Side chains at the surface of a chalcone isomerase domain

The binder covers a patch where strands and an aromatic-rich loop lie beside helices and loops bearing acidic residues. This surface belongs to a chalcone isomerase domain-containing protein from Bacteriovoracales. Every structure and binding effect here, however plausible, is computed rather than measured.

The target: MIKLMRMTVALFFLLTCANALSGQLRLVGKGTLSYFIWNVYEVSYFKNSSDNVELLKIRYLRDVDRTISQEGWRESLKKYDNIEKQIKLFVDSSVDVKEGDVISIYKLNGNKVVIKKNDKVILESTDDKKLYFLAHAPWLGEYPVDSGLKRDLLK

The starting minibinder, 67 residues long: SELEDEVSRLIAALPEEQGLRLLMEFFFKHPDKGAEESNSRRIKLSDLSEEALREFKRELRAAVAAQ

Co-folded model of the target and the binder:
Amino acid sequence: MIKLMRMTVALFFLLTCANALSGQLRLVGKGTLSYFIWNVYEVSYFKNSSDNVELLKIRYLRDVDRTISQEGWRESLKKYDNIEKQIKLFVDSSVDVKEGDVISIYKLNGNKVVIKKNDKVILESTDDKKLYFLAHAPWLGEYPVDSGLKRDLLK
Amino acid sequence: SELEDEVSRLIAALPEEQGLRLLMEFFFKHPDKGAEESNSRRIKLSDLSEEALREFKRELRAAVAAQ
Repeated sequence: MIKLMRMTVALFFLLTCANALSGQLRLVGKGTLSYFIWNVYEVSYFKNSSDNVELLKIRYLRDVDRTISQEGWRESLKKYDNIEKQIKLFVDSSVDVKEGDVISIYKLNGNKVVIKKNDKVILESTDDKKLYFLAHAPWLGEYPVDSGLKRDLLK
Repeated sequence: SELEDEVSRLIAALPEEQGLRLLMEFFFKHPDKGAEESNSRRIKLSDLSEEALREFKRELRAAVAAQ
């Protein structure tokens, strides 16, 4: 009886978290990253009403190989101090993407970070405050990849 | 500028995938070189200093020579 109650409570918390992710995200802003004559990807930024769930959805407009993404993480984050562990986690999670693929970067309540390629989780971390703050930093942080894109995302 | 035109011609002399890769890799090494305003949302060669453009030209020449 007590064991069943504990399982029921745990299942309720899991369902509550899933519902917060699936039903309450609102688009804040959207933009495209372009280099020279090439459009590389489109980014959409979402938040829930409480601002404790955030999502960057990155839809690729061209094939981008894993090593490009790895270099992007290293260079975008290199100005932050004492984050070698976090850079390694982002770099190691990087995968090849094809045109039409979506990389989703979630920041969830409790300092949780989840990165997906389409529906597949490629990075999951709990309770790493540095990783949490850095997960959106390449697009929304102090040293964004493109200041124009940052402005478009924060509309 | 004449330097930007030279760089553009070198990019065009490469396969598209390779040109894009070299461009993205180069701009990763030169962050915060983008335009002050964002209406275009486009990272452009004019965002690079003359020194950076000359460095990029050297990299592109090496890539063209290797094909």

Each step makes substitutions in the current lead, the best design so far, beginning with this one.

Binder E25 touches target I68 and the like-charged E71, while binder I43 pairs its backbone with target S34 and F36 and rests against Y35 and D146. Following E25->L and I43->Y, how does binding compare? It is predicted to be comparable, so neither is kept. The charge clash goes and the backbone pairing survives, but these positions lose touch with I68 and D146; the effects may cancel.

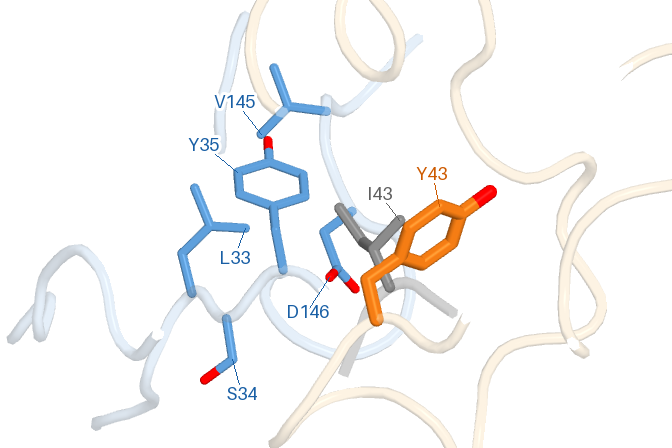
I43->Y near target S34, Y35 and D146, with the old side chain gray, the new one orange and target residues blue. Each close-up shows one of several predicted models, with close polar atoms joined by dashes; the text goes by what most predictions agree on, which may be fewer bonds.

Binder R42, in a loop, lies against target S34 and F36, hydrogen-bonding to N39 and the F36 backbone. Would R42->Y be a gain or a loss? A predicted loss. No reliable bound arrangement emerges, but a rigid ring probably cannot reproduce arginine's hydrogen bonds.

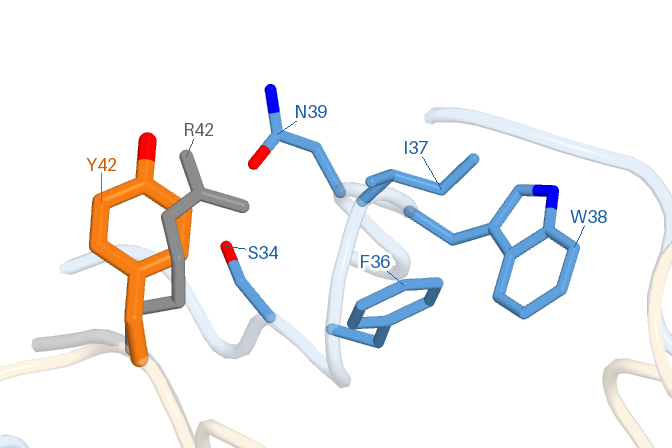
R42->Y near target S34, F36 and N39.

Does R42->A, at that same arginine, retain, exceed or fall short of the current lead's binding? It is predicted to fall short, again with uncertain placement. Since large and small replacements both lose, arginine's polar reach may matter more than size.

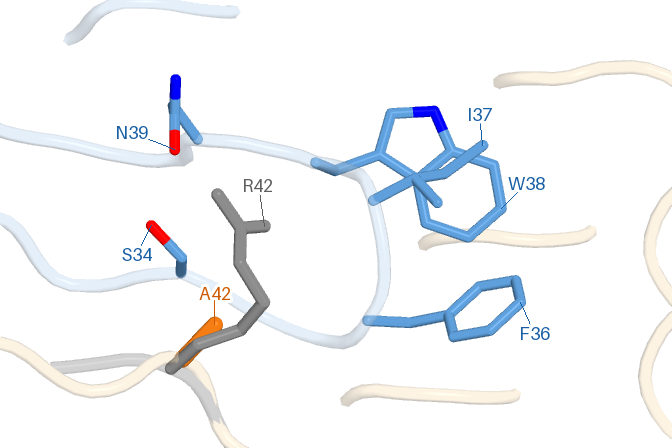
R42->A near target S34, F36 and N39.

On the binder's second helix, E16 touches and hydrogen-bonds to target W38 and forms a salt bridge with R62. Is E16->R predicted to bind more strongly? No, more weakly. Its contacts are uncertain, though a positive charge facing R62 plausibly turns attraction into repulsion.

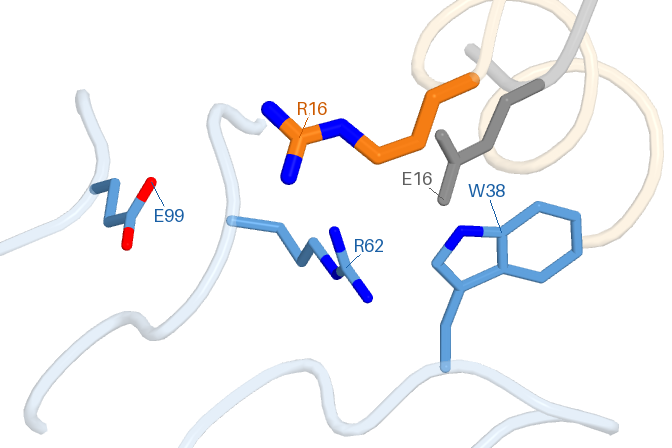
E16->R near target W38, R62 and E99.

Along that helix, binder M24 nestles among target Y35, V40 and I68, and binder E25 meets target I68 and E71. With M24->S and E25->D, which way would binding move? Downward, the prediction says, with no dependable picture of the complex. Losing methionine's hydrophobic bulk is a likely cause, but the substitutions cannot be separated.

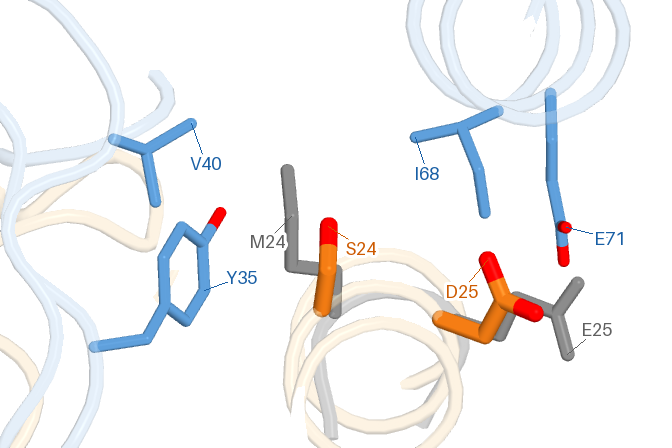
M24->S and E25->D, laid onto the earlier design's pose, near target Y35, V40, I68 and E71.

Binder loop residue D32 only grazes target P144. With D32->R, would the binder hold on more firmly? Yes, far more firmly by prediction, and this becomes the current lead. R32 forms a salt bridge with target D146, suggesting that a positive charge suits this acidic spot. Elsewhere, binder S8 reaches target F36, and binder K29 pairs with target E71.

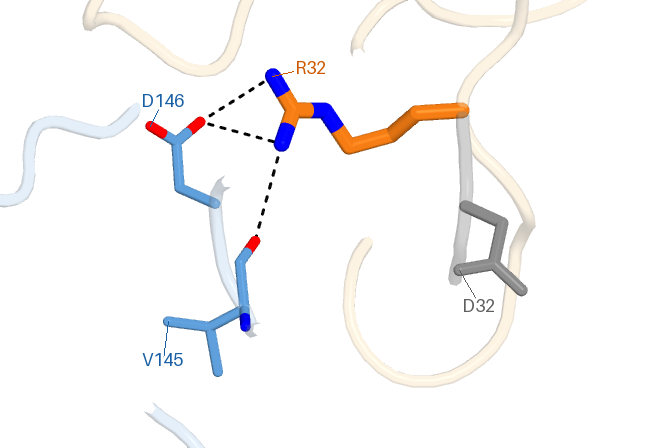
D32->R near target V145 and D146, with the old binder laid onto the new pose.

Binder G19, in the second helix, just brushes target W38. Following G19->M, how does binding compare with the current lead's? It is computed to be far worse. Methionine does contact W38, but binder S8, I11 and K29 lose their contacts with target F36, W38 and E71, respectively. The added bulk may wedge the surfaces apart.

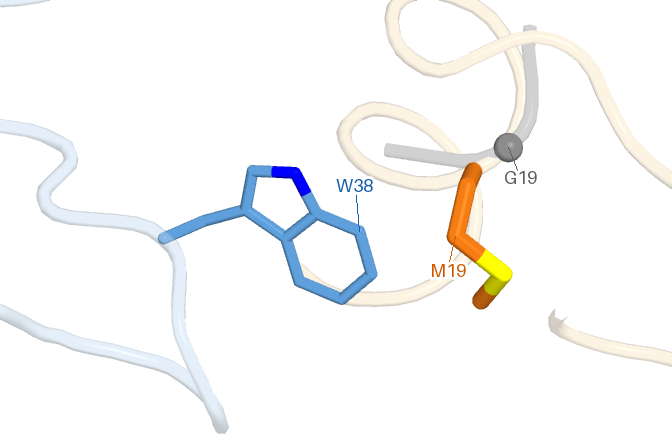
G19->M beside target W38.

Binder loop residue R41 leans on target D152 in a salt bridge. Would R41->G be a gain or a loss? A predicted gain, and it is carried forward. The glycine backbone hydrogen-bonds to target S34 and D146, and binder S38 bonds to target D146 and G148, although binder R42 gives up contacts with target S34 and F36. Glycine's flexibility may let the loop settle in a way that outweighs the salt bridge.

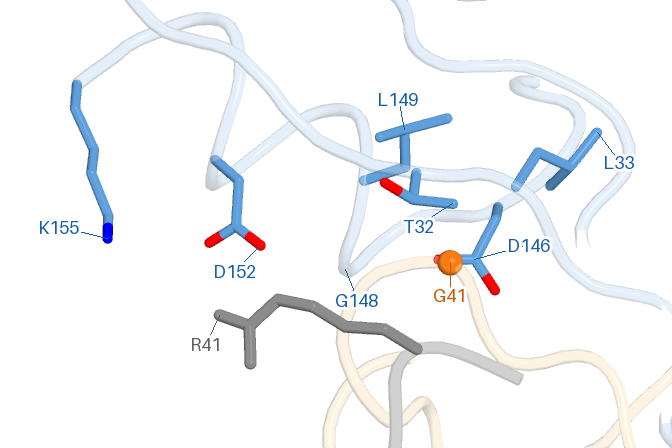
R41->G near target L33, D146 and D152.

Binder A35, also in the loop, scarcely meets target S147. Does A35->P retain, exceed or fall short of the current lead's binding? It is predicted to retain it, and is not kept. Proline makes no lasting contact. Binder S38 loses its hydrogen bonds while binder E36 gains one to target S147, perhaps an even trade.

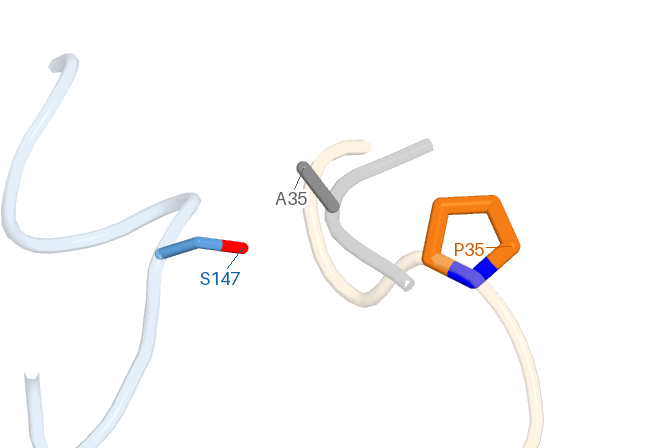
A35->P beside target S147.

Binder R21, on the second helix, forms a salt bridge with target D65, hydrogen-bonds to T67 and touches I68; binder loop residue S40 hydrogen-bonds to target R151 and D152. Is a variant with R21->T and S40->V predicted to bind more strongly? No, far more weakly, and it cannot be placed reliably. Threonine is uncharged and valine lacks a hydroxyl, so either or both could be responsible.

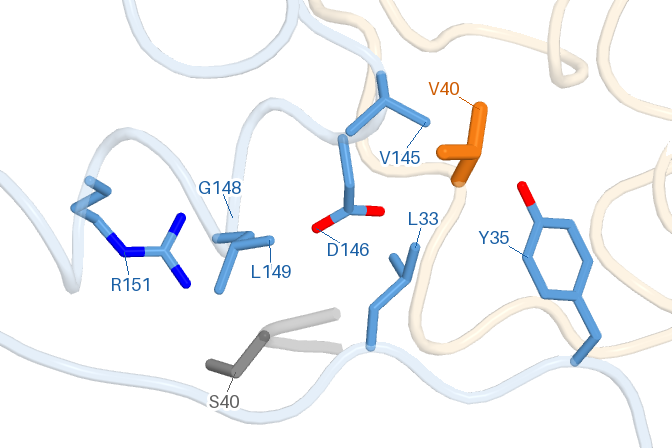
S40->V, laid onto the earlier design's pose, near target D146, L149 and R151.

Binder A12, on the first helix, has no stable contact, while binder L23, on the second, touches target F36 and W38. If the current lead acquires A12->L and L23->V, where does binding move? Upward, by prediction, and both are kept. L12 reaches F36, and V23 sits against target Y35 and W38. The pair may fit the aromatic cluster better, though neither earns the credit alone.

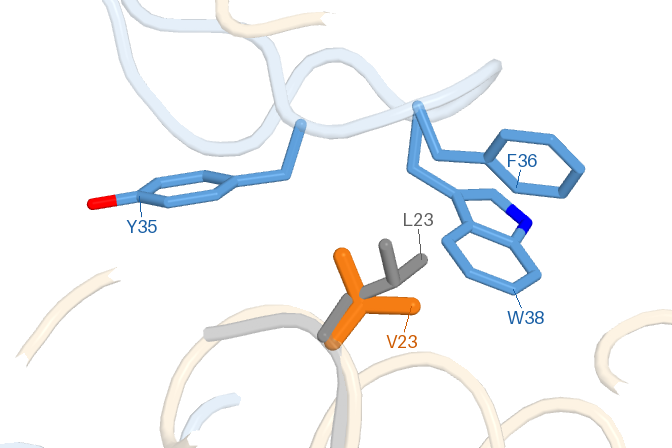
L23->V near target Y35, F36 and W38.

Binder loop residue E37 hydrogen-bonds through its backbone to target R151. Would E37->K give a firmer hold? No, the modelled hold is about as firm, and the current lead stands. That bond disappears, but new ones from binder A35 and S38 to target S147 and D146 may compensate.

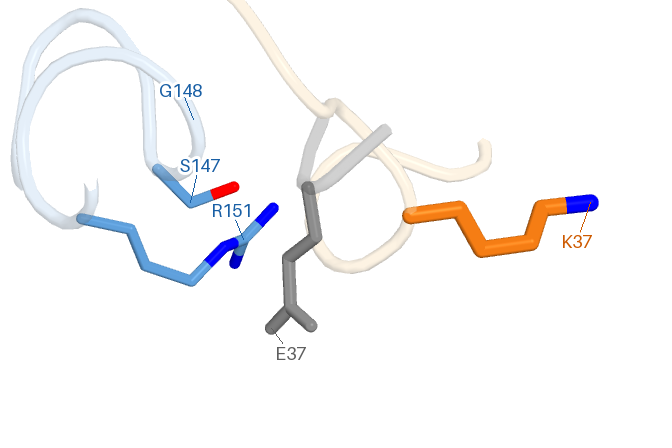
E37->K near target S147, G148 and R151.

Binder S40 now hydrogen-bonds to target D152, and the backbone of binder G41 to target S34 and D146. Following S40->I and G41->N, how does the binder fare? Its predicted binding is far worse. Isoleucine finds no steady partner, while asparagine keeps S34 and trades D146 for target L149 and D152. Losing serine's hydroxyl or glycine's flexibility may outweigh those new bonds.

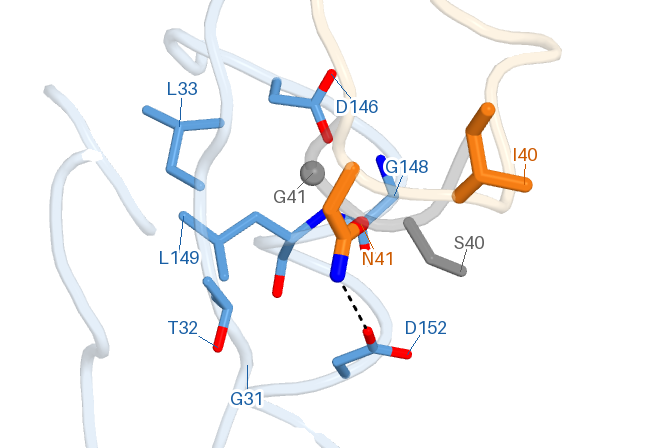
S40->I and G41->N near target D146, L149 and D152.

Binder loop residue E36 bonds backbone to backbone with target G148. Would E36->S be a gain or a loss? Neither, by prediction, so glutamate stays. Serine only skims target S147 and G148, suggesting that the bond contributes little.

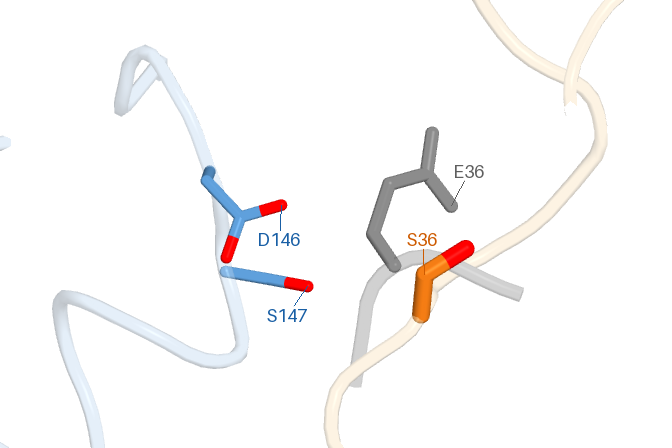
E36->S near target D146 and S147.

Binder L20, on the second helix, rests against target W38. Does L20->F match, exceed or fall short of the current lead? Its computed binding matches, and leucine stays. The ring also reaches target V40, R62, V64 and I68, but binder V23 loses target Y35. Extra contact in one place may be offset in another.

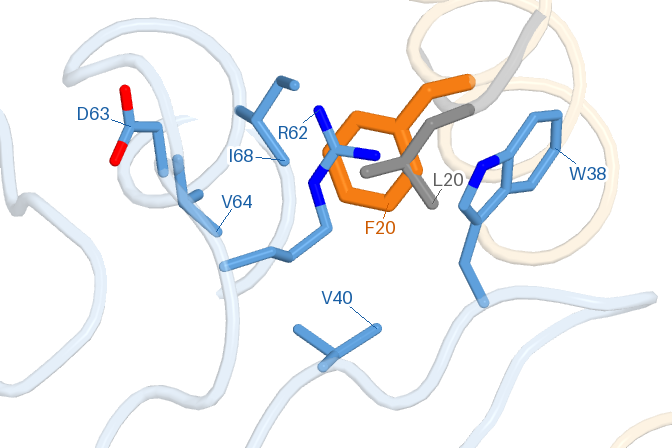
L20->F near target W38, V40, R62, V64 and I68.

Binder loop residue L45 touches target F36. Is L45->V predicted to bind more strongly? No, it appears comparable and is set aside. Valine still meets F36, so a smaller hydrophobic side chain seems sufficient.

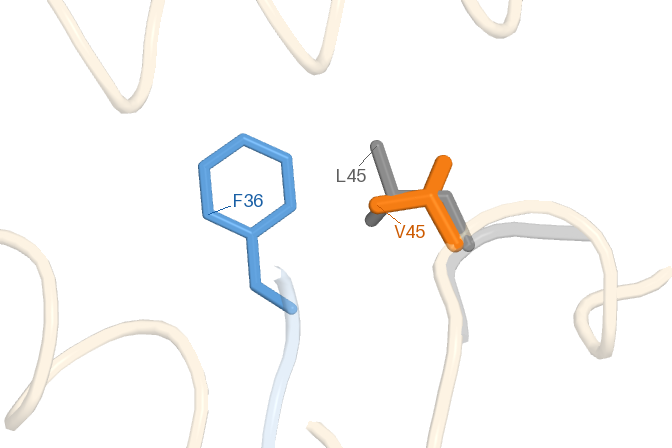
L45->V beside target F36.

Return to binder E36 and its backbone bond to target G148. Which way would E36->L move binding? Probably nowhere; the prediction stays flat and the current lead is unchanged. Leucine only brushes target D146, S147 and G148. As with serine, side chain identity seems to matter little here.

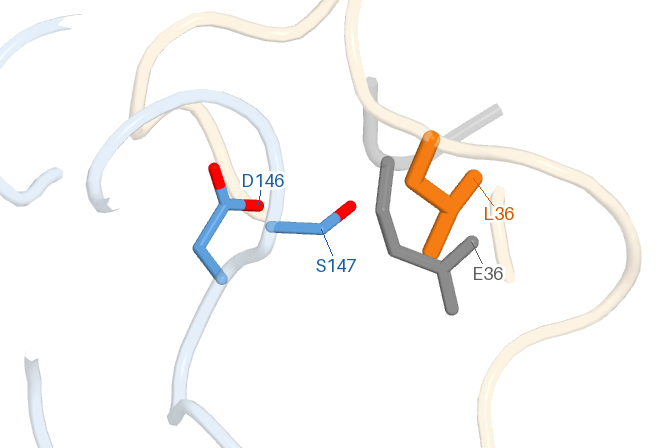
E36->L near target D146 and S147.

Binder F28, on the second helix, lies across target I68, E71, G72 and E75. Would F28->M hold the target more firmly? No, the expected hold is about the same, so phenylalanine stays. Methionine loses I68 but keeps the rest, and probably covers this helix face well enough.

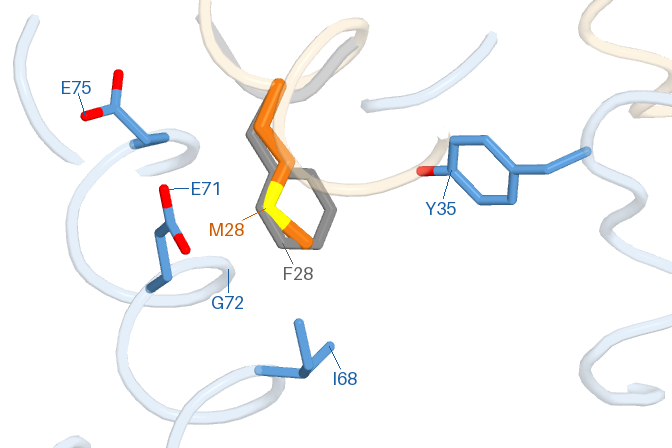
F28->M near target I68, E71, G72 and E75.

The best design overall carries A12->L, L23->V, D32->R and R41->G, and is predicted to bind far better than the start, with a confidently modelled interface.

Its sequence: SELEDEVSRLILALPEEQGLRLVMEFFFKHPRKGAEESNSGRIKLSDLSEEALREFKRELRAAVAAQ

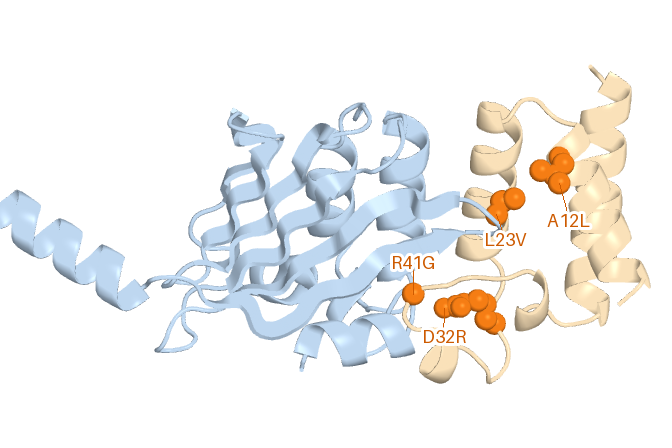
The final complex, with the target pale blue, the binder pale orange and side chains that differ from the start as orange spheres.

What, then, does this target want? The predictions favor hydrophobic cover for target Y35, F36 and W38, supplied by binder I11, L20, M24, F27, I43 and L45, with L12 and V23 as a pair. They favor complementary charges around that core: binder R32 against target D146 above all, and binder E16 against target R62. Binder R21 and K29 also pair with target D65 and E71, though neither is tested alone.

In the binder's loop, the predictions favor glycine at 41 and backbone pairing with target S34 and F36. Arginine is preferred at binder position 42, at least in the starting loop, and serine may be at 40, where the evidence comes only from paired substitutions. Binder positions 20, 28 and 45 tolerate the other hydrophobic residues tried, and 35 to 37 accept varied chemistry without gain.

The predictions disfavor bulk at binder position 19, a positive charge at 16, shortening 24 and 25 together to small polar residues, and both pairs that put a branched hydrophobic residue at 40. Added contacts alone do not promise better predicted binding.